Designing a minibinder against RaiA

The target is the ribosome-associated translation inhibitor RaiA from Myxococcia.

Target sequence: MATKPVVAISFKDIAVNESVRETLDLACARLAEEFPEITRFELTLSPDGSGFAAHAHVTGRNTDVPTHAQAPEIGEAAHALVDKLERQLRKVHDKHIFSPRRDAQKDPAKRRNGE

Starting binder: ESEVERAFRAARELARRNRSRKRERETERLLREYRRARRRGDRRAQRRILIELLDVALYFMFVSKDSRDKAEAKELAKDVTRYVRALQ

This is the structural model for those sequences.
Amino acid sequence: MATKPVVAISFKDIAVNESVRETLDLACARLAEEFPEITRFELTLSPDGSGFAAHAHVTGRNTDVPTHAQAPEIGEAAHALVDKLERQLRKVHDKHIFSPRRDAQKDPAKRRNGE
Amino acid sequence: ESEVERAFRAARELARRNRSRKRERETERLLREYRRARRRGDRRAQRRILIELLDVALYFMFVSKDSRDKAEAKELAKDVTRYVRALQ
């Protein structure tokens, strides 16, 4: 079995929410299966005004993705974070696969089919 | 109706109970796409579609306010994970 990434989930200035922690663990495990280059997820949930903020820093081979989200409820903030994170990870992952020769050099409109 | 197809129905009903028209439409679309992928034998597409269904289940684990719906969403996520792994 390949080495599983480290998943560090912190609740800063708010009570630990075990339901959200469990769901974030499952979400990170799913992302790790799709993006095997990931070695570490660092996630933080915190208050933000009358709602919540969620921050992520995901690192690995050719991968360094920071992102954040906010929402009125903690579950919504966590979901939005994972959704944004997946989109950003896919962009990084696809760029690494398809860009050994820099596709933009040949045709700016040709982003995914070059190499 | 297969066990996998019942998972799409379970997700749809979860969306209906949580008044999420967006997720209801998404599960209906995913089931149609899954059936097409099945007919053409496209295991990679089947797997991708099931990962999208897994994301629907995770959404309700994150946001549903009903503890029984959260528990149902968790069981659905476990089932769909098993189906995804069976396609590897």

Every structure and binding outcome here is computed, not measured.

Problem: What verdict would you give changing binder Asp55 to Asn and Leu58 to Ile?

Solution: Favourable; predicted binding goes up. On the binder's third helix, Asp55 forms a salt bridge with target Arg30 but lies near the like-charged target Glu86. Neutral Asn hydrogen-bonds to that arginine without the repulsion, which may help. Ile58 only grazes target Leu26 and Ala27, where Leu rests firmly. Neither change is tested alone, and the pair becomes the working design.

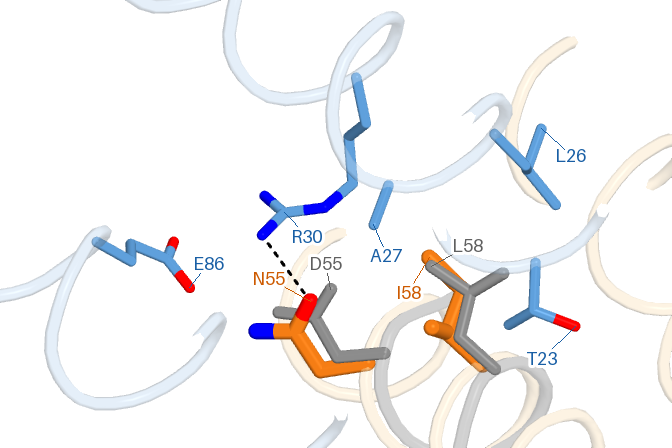
Asp55 to Asn and Leu58 to Ile near target Leu26, Ala27, Arg30 and Glu86, with old side chains gray, new ones orange and target residues blue. Each close-up shows one of several predicted models, with close polar atoms joined by dashes; the text follows the consensus of the predictions, so the two can differ.

Problem: Up, down or flat: binding after Met61 to Phe and Val63 to Leu?

Solution: Sharply down, in the prediction. Position 61 trades target Leu26 for Ser19 and Val20, while Leu63 reaches beyond target Glu76 to His79. Between them, binder Phe62 loses target Val82, so bulkier neighbours may unseat it.

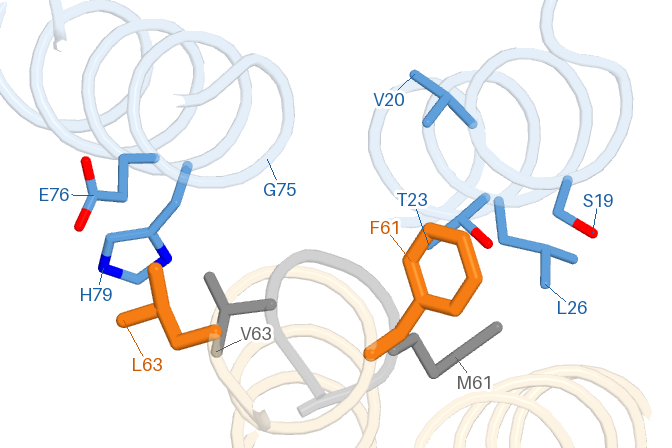
Met61 to Phe and Val63 to Leu beside target Ser19, Val20, Leu26, Glu76 and His79.

Problem: Suppose we introduce Phe62 to Leu. What happens to binding?

Solution: Predicted binding decreases greatly. Phe62 fills a largely nonpolar pocket between target helices, lined by Thr23, Leu24, Gly75, Ala78, His79 and Val82. The smaller Leu gains target Val20 but misses Leu24 and Val82, which seems costly in this particular design.

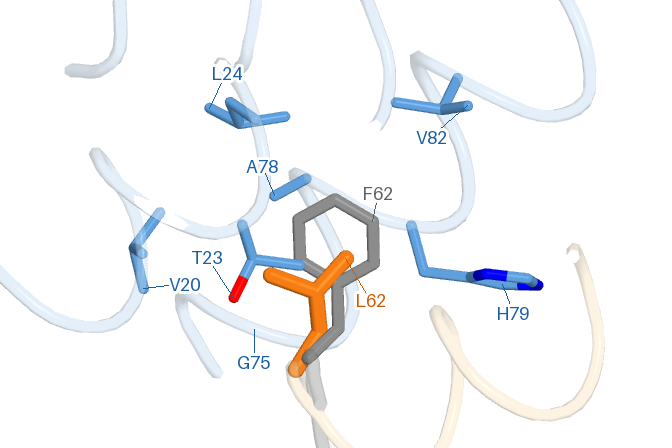
Phe62 to Leu among target Val20, Thr23, Leu24, His79 and Val82.

Problem: Does a variant with Ile51 to Thr, Leu54 to Arg, Phe62 to Val and Arg85 to Trp bind more tightly than the working design?

Solution: No; predicted binding is much weaker, and no reliable placement emerges. The changes shrink the pocket residue, put positive charge beside target Arg30 and remove Arg85's bridge to target Glu33. Any of these could contribute.

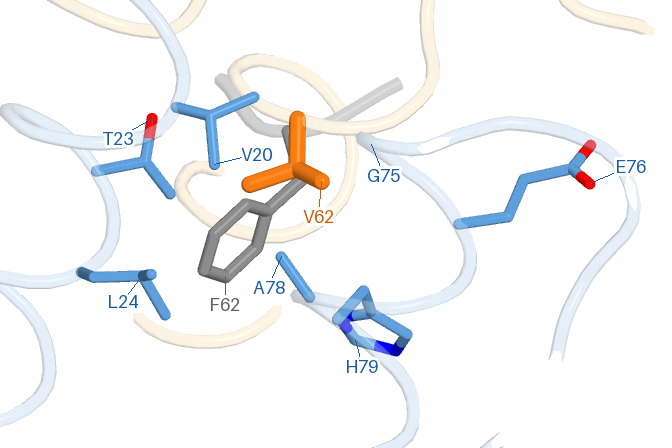
Phe62 to Val with target Thr23, Leu24, Ala78 and His79.

Problem: Does Ile51 to Leu improve binding?

Solution: Yes, according to the prediction. On the third helix, Ile51 only brushes target Arg30 and Glu34. Leu settles against that glutamate and has a backbone hydrogen bond with the arginine, while binder Arg47 gains a salt bridge and hydrogen bond to target Glu33. Branching farther from the backbone may let the helix sit better. Leu51 joins the working design.

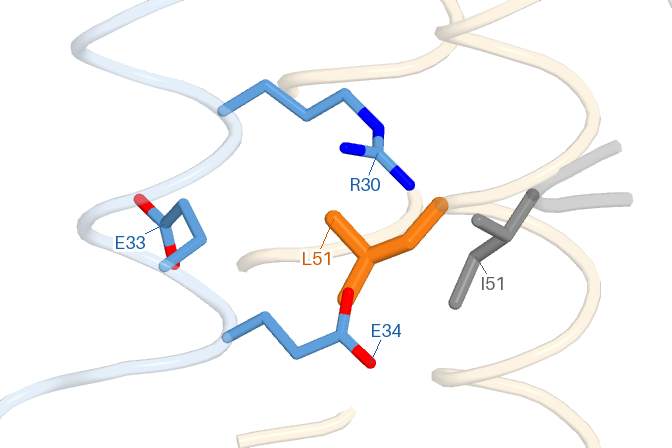
Ile51 to Leu beside target Arg30, Glu33 and Glu34.

Problem: What is your verdict on Leu51 to Asn, Leu54 to Tyr, Phe62 to Ile and Lys74 to Asn?

Solution: Unfavourable; predicted binding falls steeply, and the binder's position is uncertain. The variant alters the packing at target Arg30, removes the ring from the pocket and gives up Lys74's bridge to target Glu22. Their effects cannot be separated.

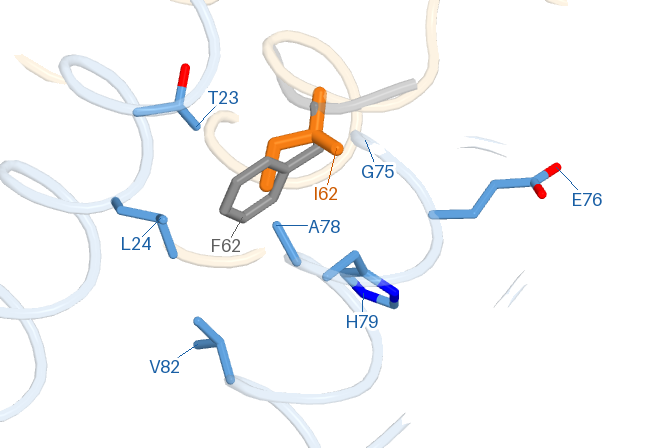
Phe62 to Ile, laid onto the earlier design's pose, with target Thr23, Leu24, His79 and Val82.

Problem: Is binding up, down or flat after Ala77 to Leu?

Solution: Far down, as modelled. On the fourth helix, Leu77 presses on target Leu26, which Ala hardly reaches. Yet binder Arg47 and Leu51 lose their bonds to target Glu33 and Arg30. The added bulk may disturb how this design sits, despite the local gain.

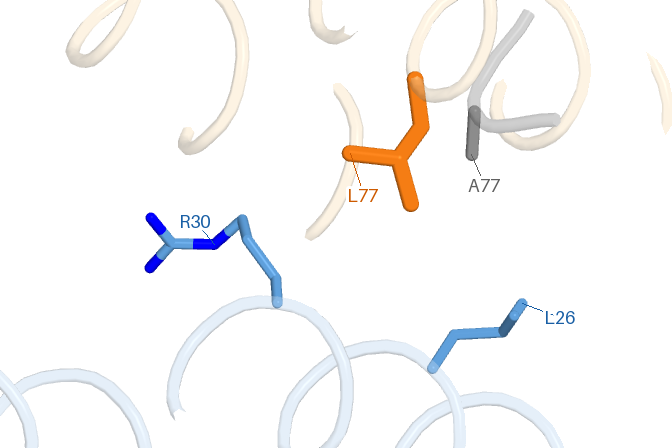
Ala77 to Leu near target Leu26 and Arg30.

Problem: What happens to binding with Leu51 to Tyr and Lys74 to Asn?

Solution: Predicted binding decreases greatly. Tyr51 lies against target Arg30 and hydrogen-bonds to target Glu33, which binder Arg47 releases. On the fourth helix, the short, neutral Asn74 loses Lys's packing and salt bridge with target Glu22. Either change may be responsible.

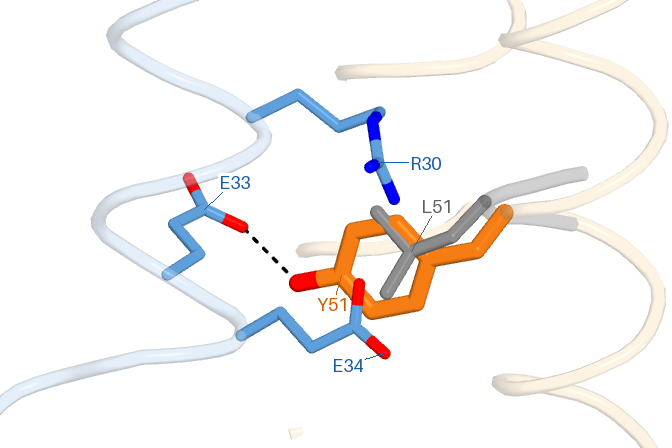
Leu51 to Tyr beside target Arg30, Glu33 and Glu34.

Problem: Does the binder hold more tightly with Arg47 to Val, Phe62 to Ile, Val63 to Tyr and Thr81 to Trp?

Solution: No; predicted binding is much weaker. Val47 lets go of target Glu33, and Ile62 misses target Leu24, Ala78 and Val82. Tyr63 hydrogen-bonds to target His79 and Trp81 reaches target Ala29 and Glu33, but the binder shifts, perhaps to accommodate these large rings.

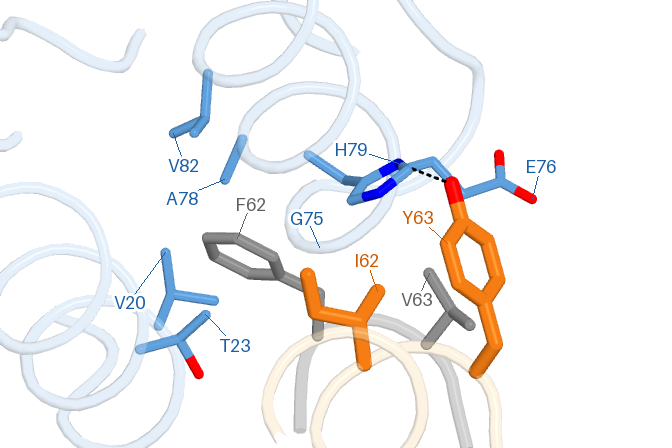
Phe62 to Ile and Val63 to Tyr with target Thr23, Glu76, His79 and Val82.

Problem: Do Arg23 to Met, Arg44 to Asn, Glu52 to Gln and Leu54 to Arg improve binding?

Solution: No, they make predicted binding much worse. Binder positions 23, 44 and 52 have little or no target contact. Arg54 lies against target Arg30 as Leu does, but adds a like charge, making repulsion a plausible cause. The binder moves, and its Arg47 and Leu51 lose their bonds.

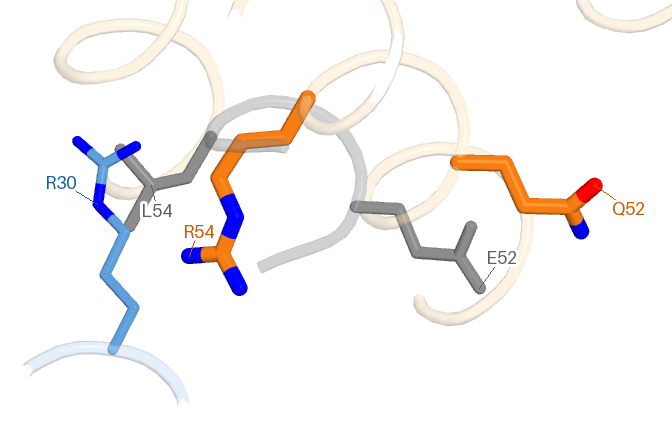
Leu54 to Arg and Glu52 to Gln near target Arg30.

Problem: What verdict would you give Phe62 to Asp?

Solution: Unfavourable; predicted binding drops steeply, with no dependable bound arrangement. A short, charged side chain probably cannot fill the pocket or repay the cost of shedding its water there.

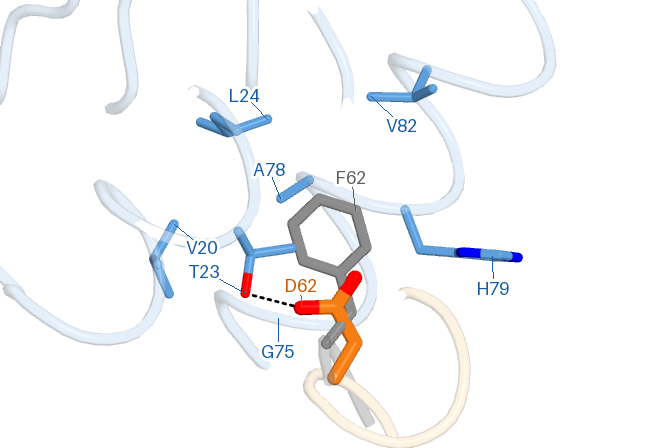
Phe62 to Asp among target Thr23, Leu24, Ala78 and Val82.

Problem: Up, down or flat: binding after Phe62 to Leu, now that the working design carries Leu51?

Solution: Flat, in the prediction. Leu62 again gains target Val20 and misses Leu24 and Val82, so its contacts do not explain the milder result. Better seating around binder Leu51 may make a smaller nonpolar residue tolerable.

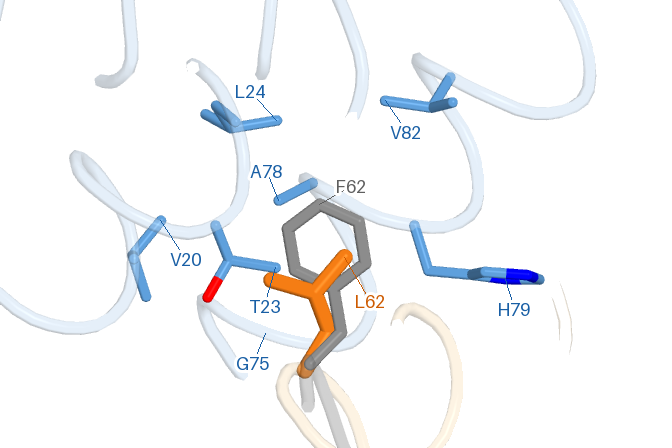
Phe62 to Leu with target Val20, Leu24, Ala78 and Val82.

Problem: Suppose we introduce Met61 to Gly, Lys74 to Arg, Thr81 to Leu and Gln88 to Arg. What happens to binding?

Solution: Predicted binding increases. Gly61 gives up Met's packing on target Thr23 and Leu26 but has a backbone hydrogen bond with the threonine. Arg74 spreads over both residues, perhaps using the vacated room, keeps the bridge to target Glu22 and hydrogen-bonds to target Ser19. Leu81 now rests on target Glu33, and the previously unengaged position 88 forms a salt bridge with it. The credit cannot be divided, and all four changes enter the working design.

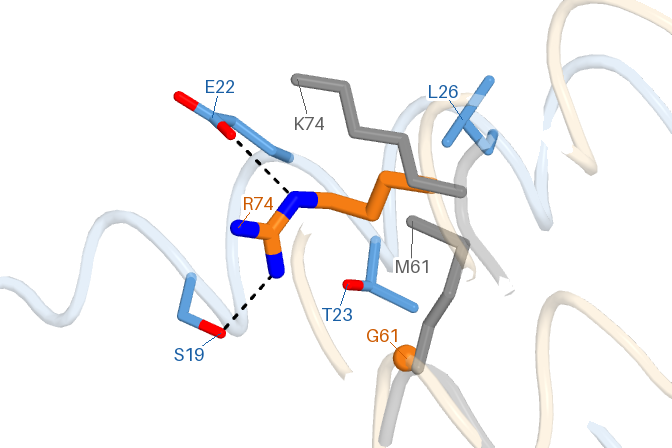
Lys74 to Arg and Met61 to Gly beside target Ser19, Glu22, Thr23 and Leu26.

Problem: Does the variant with Arg47 to Tyr and Ala77 to Leu bind more tightly?

Solution: No, predicted binding is essentially unchanged. Tyr47 keeps the hydrogen bond to target Glu33's backbone but loses the salt bridge. Leu77 again meets target Leu26, without the earlier penalty, so its effect appears to depend on the surrounding residues.

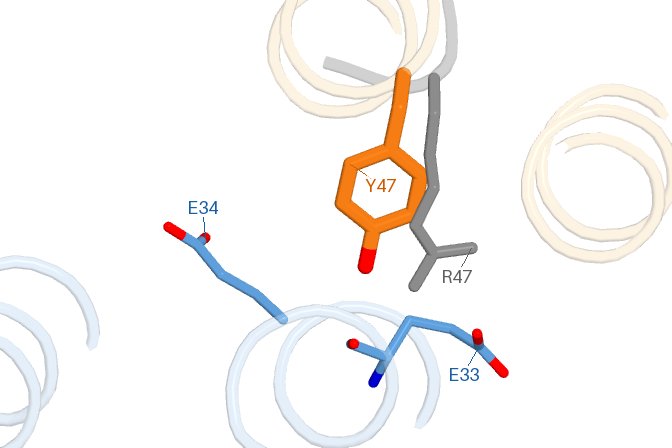
Arg47 to Tyr near target Glu33 and Glu34.

Problem: Do Leu51 to Arg and Lys78 to Asn improve binding?

Solution: No, the predicted effect is roughly neutral. Arg51 gains a salt bridge to target Glu34 while binder Arg47 loses its bridge to target Glu33, possibly an even trade. Binder position 78 only skims target Leu26 either way.

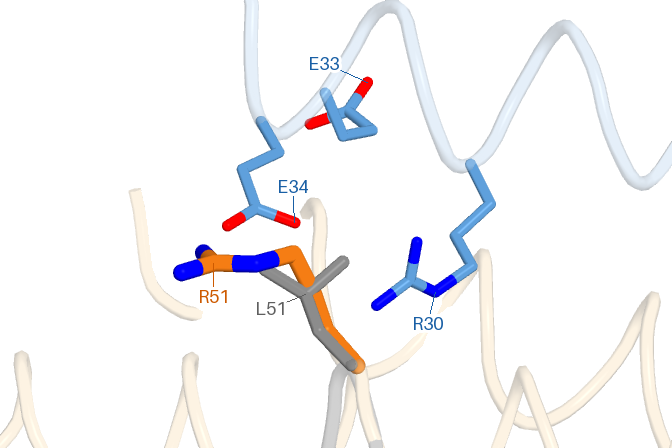
Leu51 to Arg beside target Arg30, Glu33 and Glu34.

Problem: What is your verdict on Arg47 to Met, Leu51 to Lys, Phe62 to Leu and Arg74 to Glu?

Solution: Neutral; predicted binding is flat. Met47 releases target Glu33, Lys51 bridges to target Glu34, and Leu62 fills less of the pocket. Glu74 loses most of Arg's contacts and sits by the like-charged target Glu22. The contacts do not explain why this costs so little.

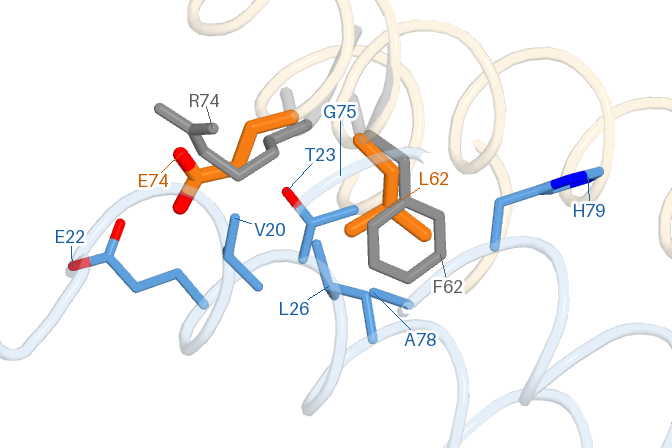
Phe62 to Leu and Arg74 to Glu with target Val20, Glu22, Thr23 and His79.

Problem: Is binding up, down or flat after Arg74 to His?

Solution: Flat, as modelled. His covers the same target residues, Ser19, Glu22, Thr23 and Leu26, and hydrogen-bonds to Glu22 and Thr23. The salt bridge appears dispensable here.

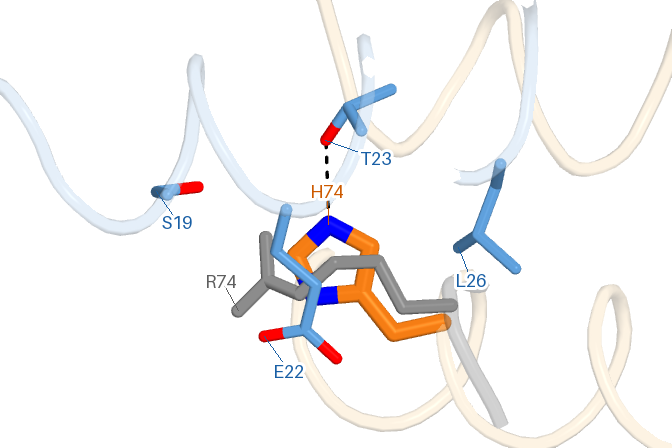
Arg74 to His against target Ser19, Glu22, Thr23 and Leu26.

Problem: What happens to binding with Asn55 to Ile?

Solution: Predicted binding stays put. By now Asn55 simply leans on target Arg30, and Ile does likewise, suggesting that a polar group is optional. Binder Leu51's backbone hydrogen bond disappears without evident cost.

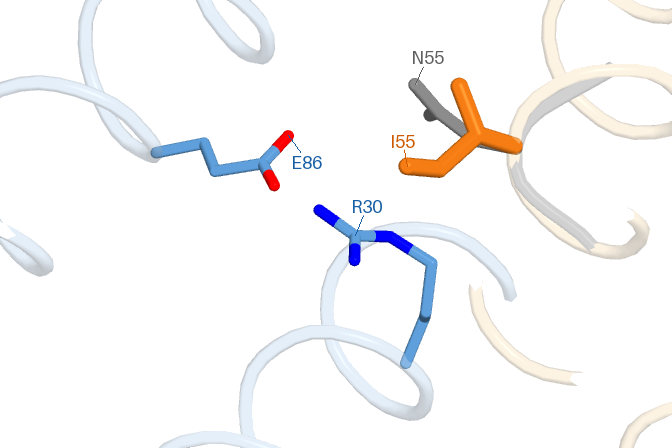
Asn55 to Ile near target Arg30 and Glu86.

Problem: Does the binder hold more tightly with Leu54 to Phe and Asn55 to Asp?

Solution: No, predicted binding is about the same. Phe54 extends from target Arg30 onto Leu26 and Ala27. Asp55 restores both the bridge to target Arg30 and the repulsion near Glu86, while hydrogen bonds at binder Arg47 and Leu51 vanish. Gains and losses may cancel.

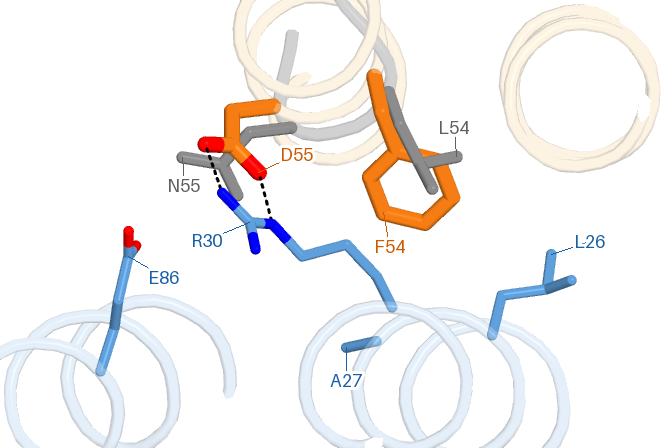
Leu54 to Phe and Asn55 to Asp with target Leu26, Ala27, Arg30 and Glu86.

The best design carries Ile51 to Leu, Asp55 to Asn, Leu58 to Ile, Met61 to Gly, Lys74 to Arg, Thr81 to Leu and Gln88 to Arg. It is predicted to bind far better than the starting binder, with a confidently modelled interface.

Final binder: ESEVERAFRAARELARRNRSRKRERETERLLREYRRARRRGDRRAQRRILLELLNVAIYFGFVSKDSRDKAEARELAKDVLRYVRALR

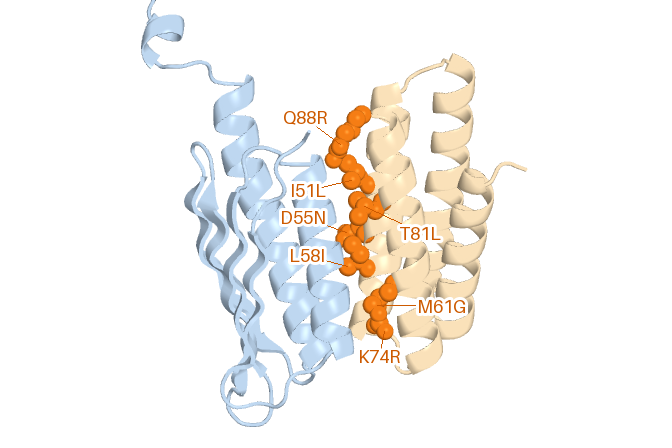
The final complex, with the target pale blue, the binder pale orange and side chains that differ from the start as orange spheres.

The predictions favor a large nonpolar residue at binder position 62, in the pocket between target Thr23, Leu24, His79 and Val82. Phe is the most dependable, and Leu is tolerated only in later designs. Along target Leu26, Ala27 and Arg30, they favor uncharged packing from binder Leu51, Leu54, Asn55 or Ile55, and Ile58. Gly61 with Arg74 or His74 suits the patch around target Glu22 and Thr23. Target Glu33 is well served by binder Arg47, Arg85 and Arg88 together with Leu81 and Val84, though Arg47 is replaceable.

The predictions argue against Asp at binder position 62. Arg54, Asn74, Val62, Ile62 and enlarged side chains at 61 and 63 also warrant caution, although they fare poorly only in combinations. An added contact is no guarantee of better predicted binding, so judge each change within the design that carries it.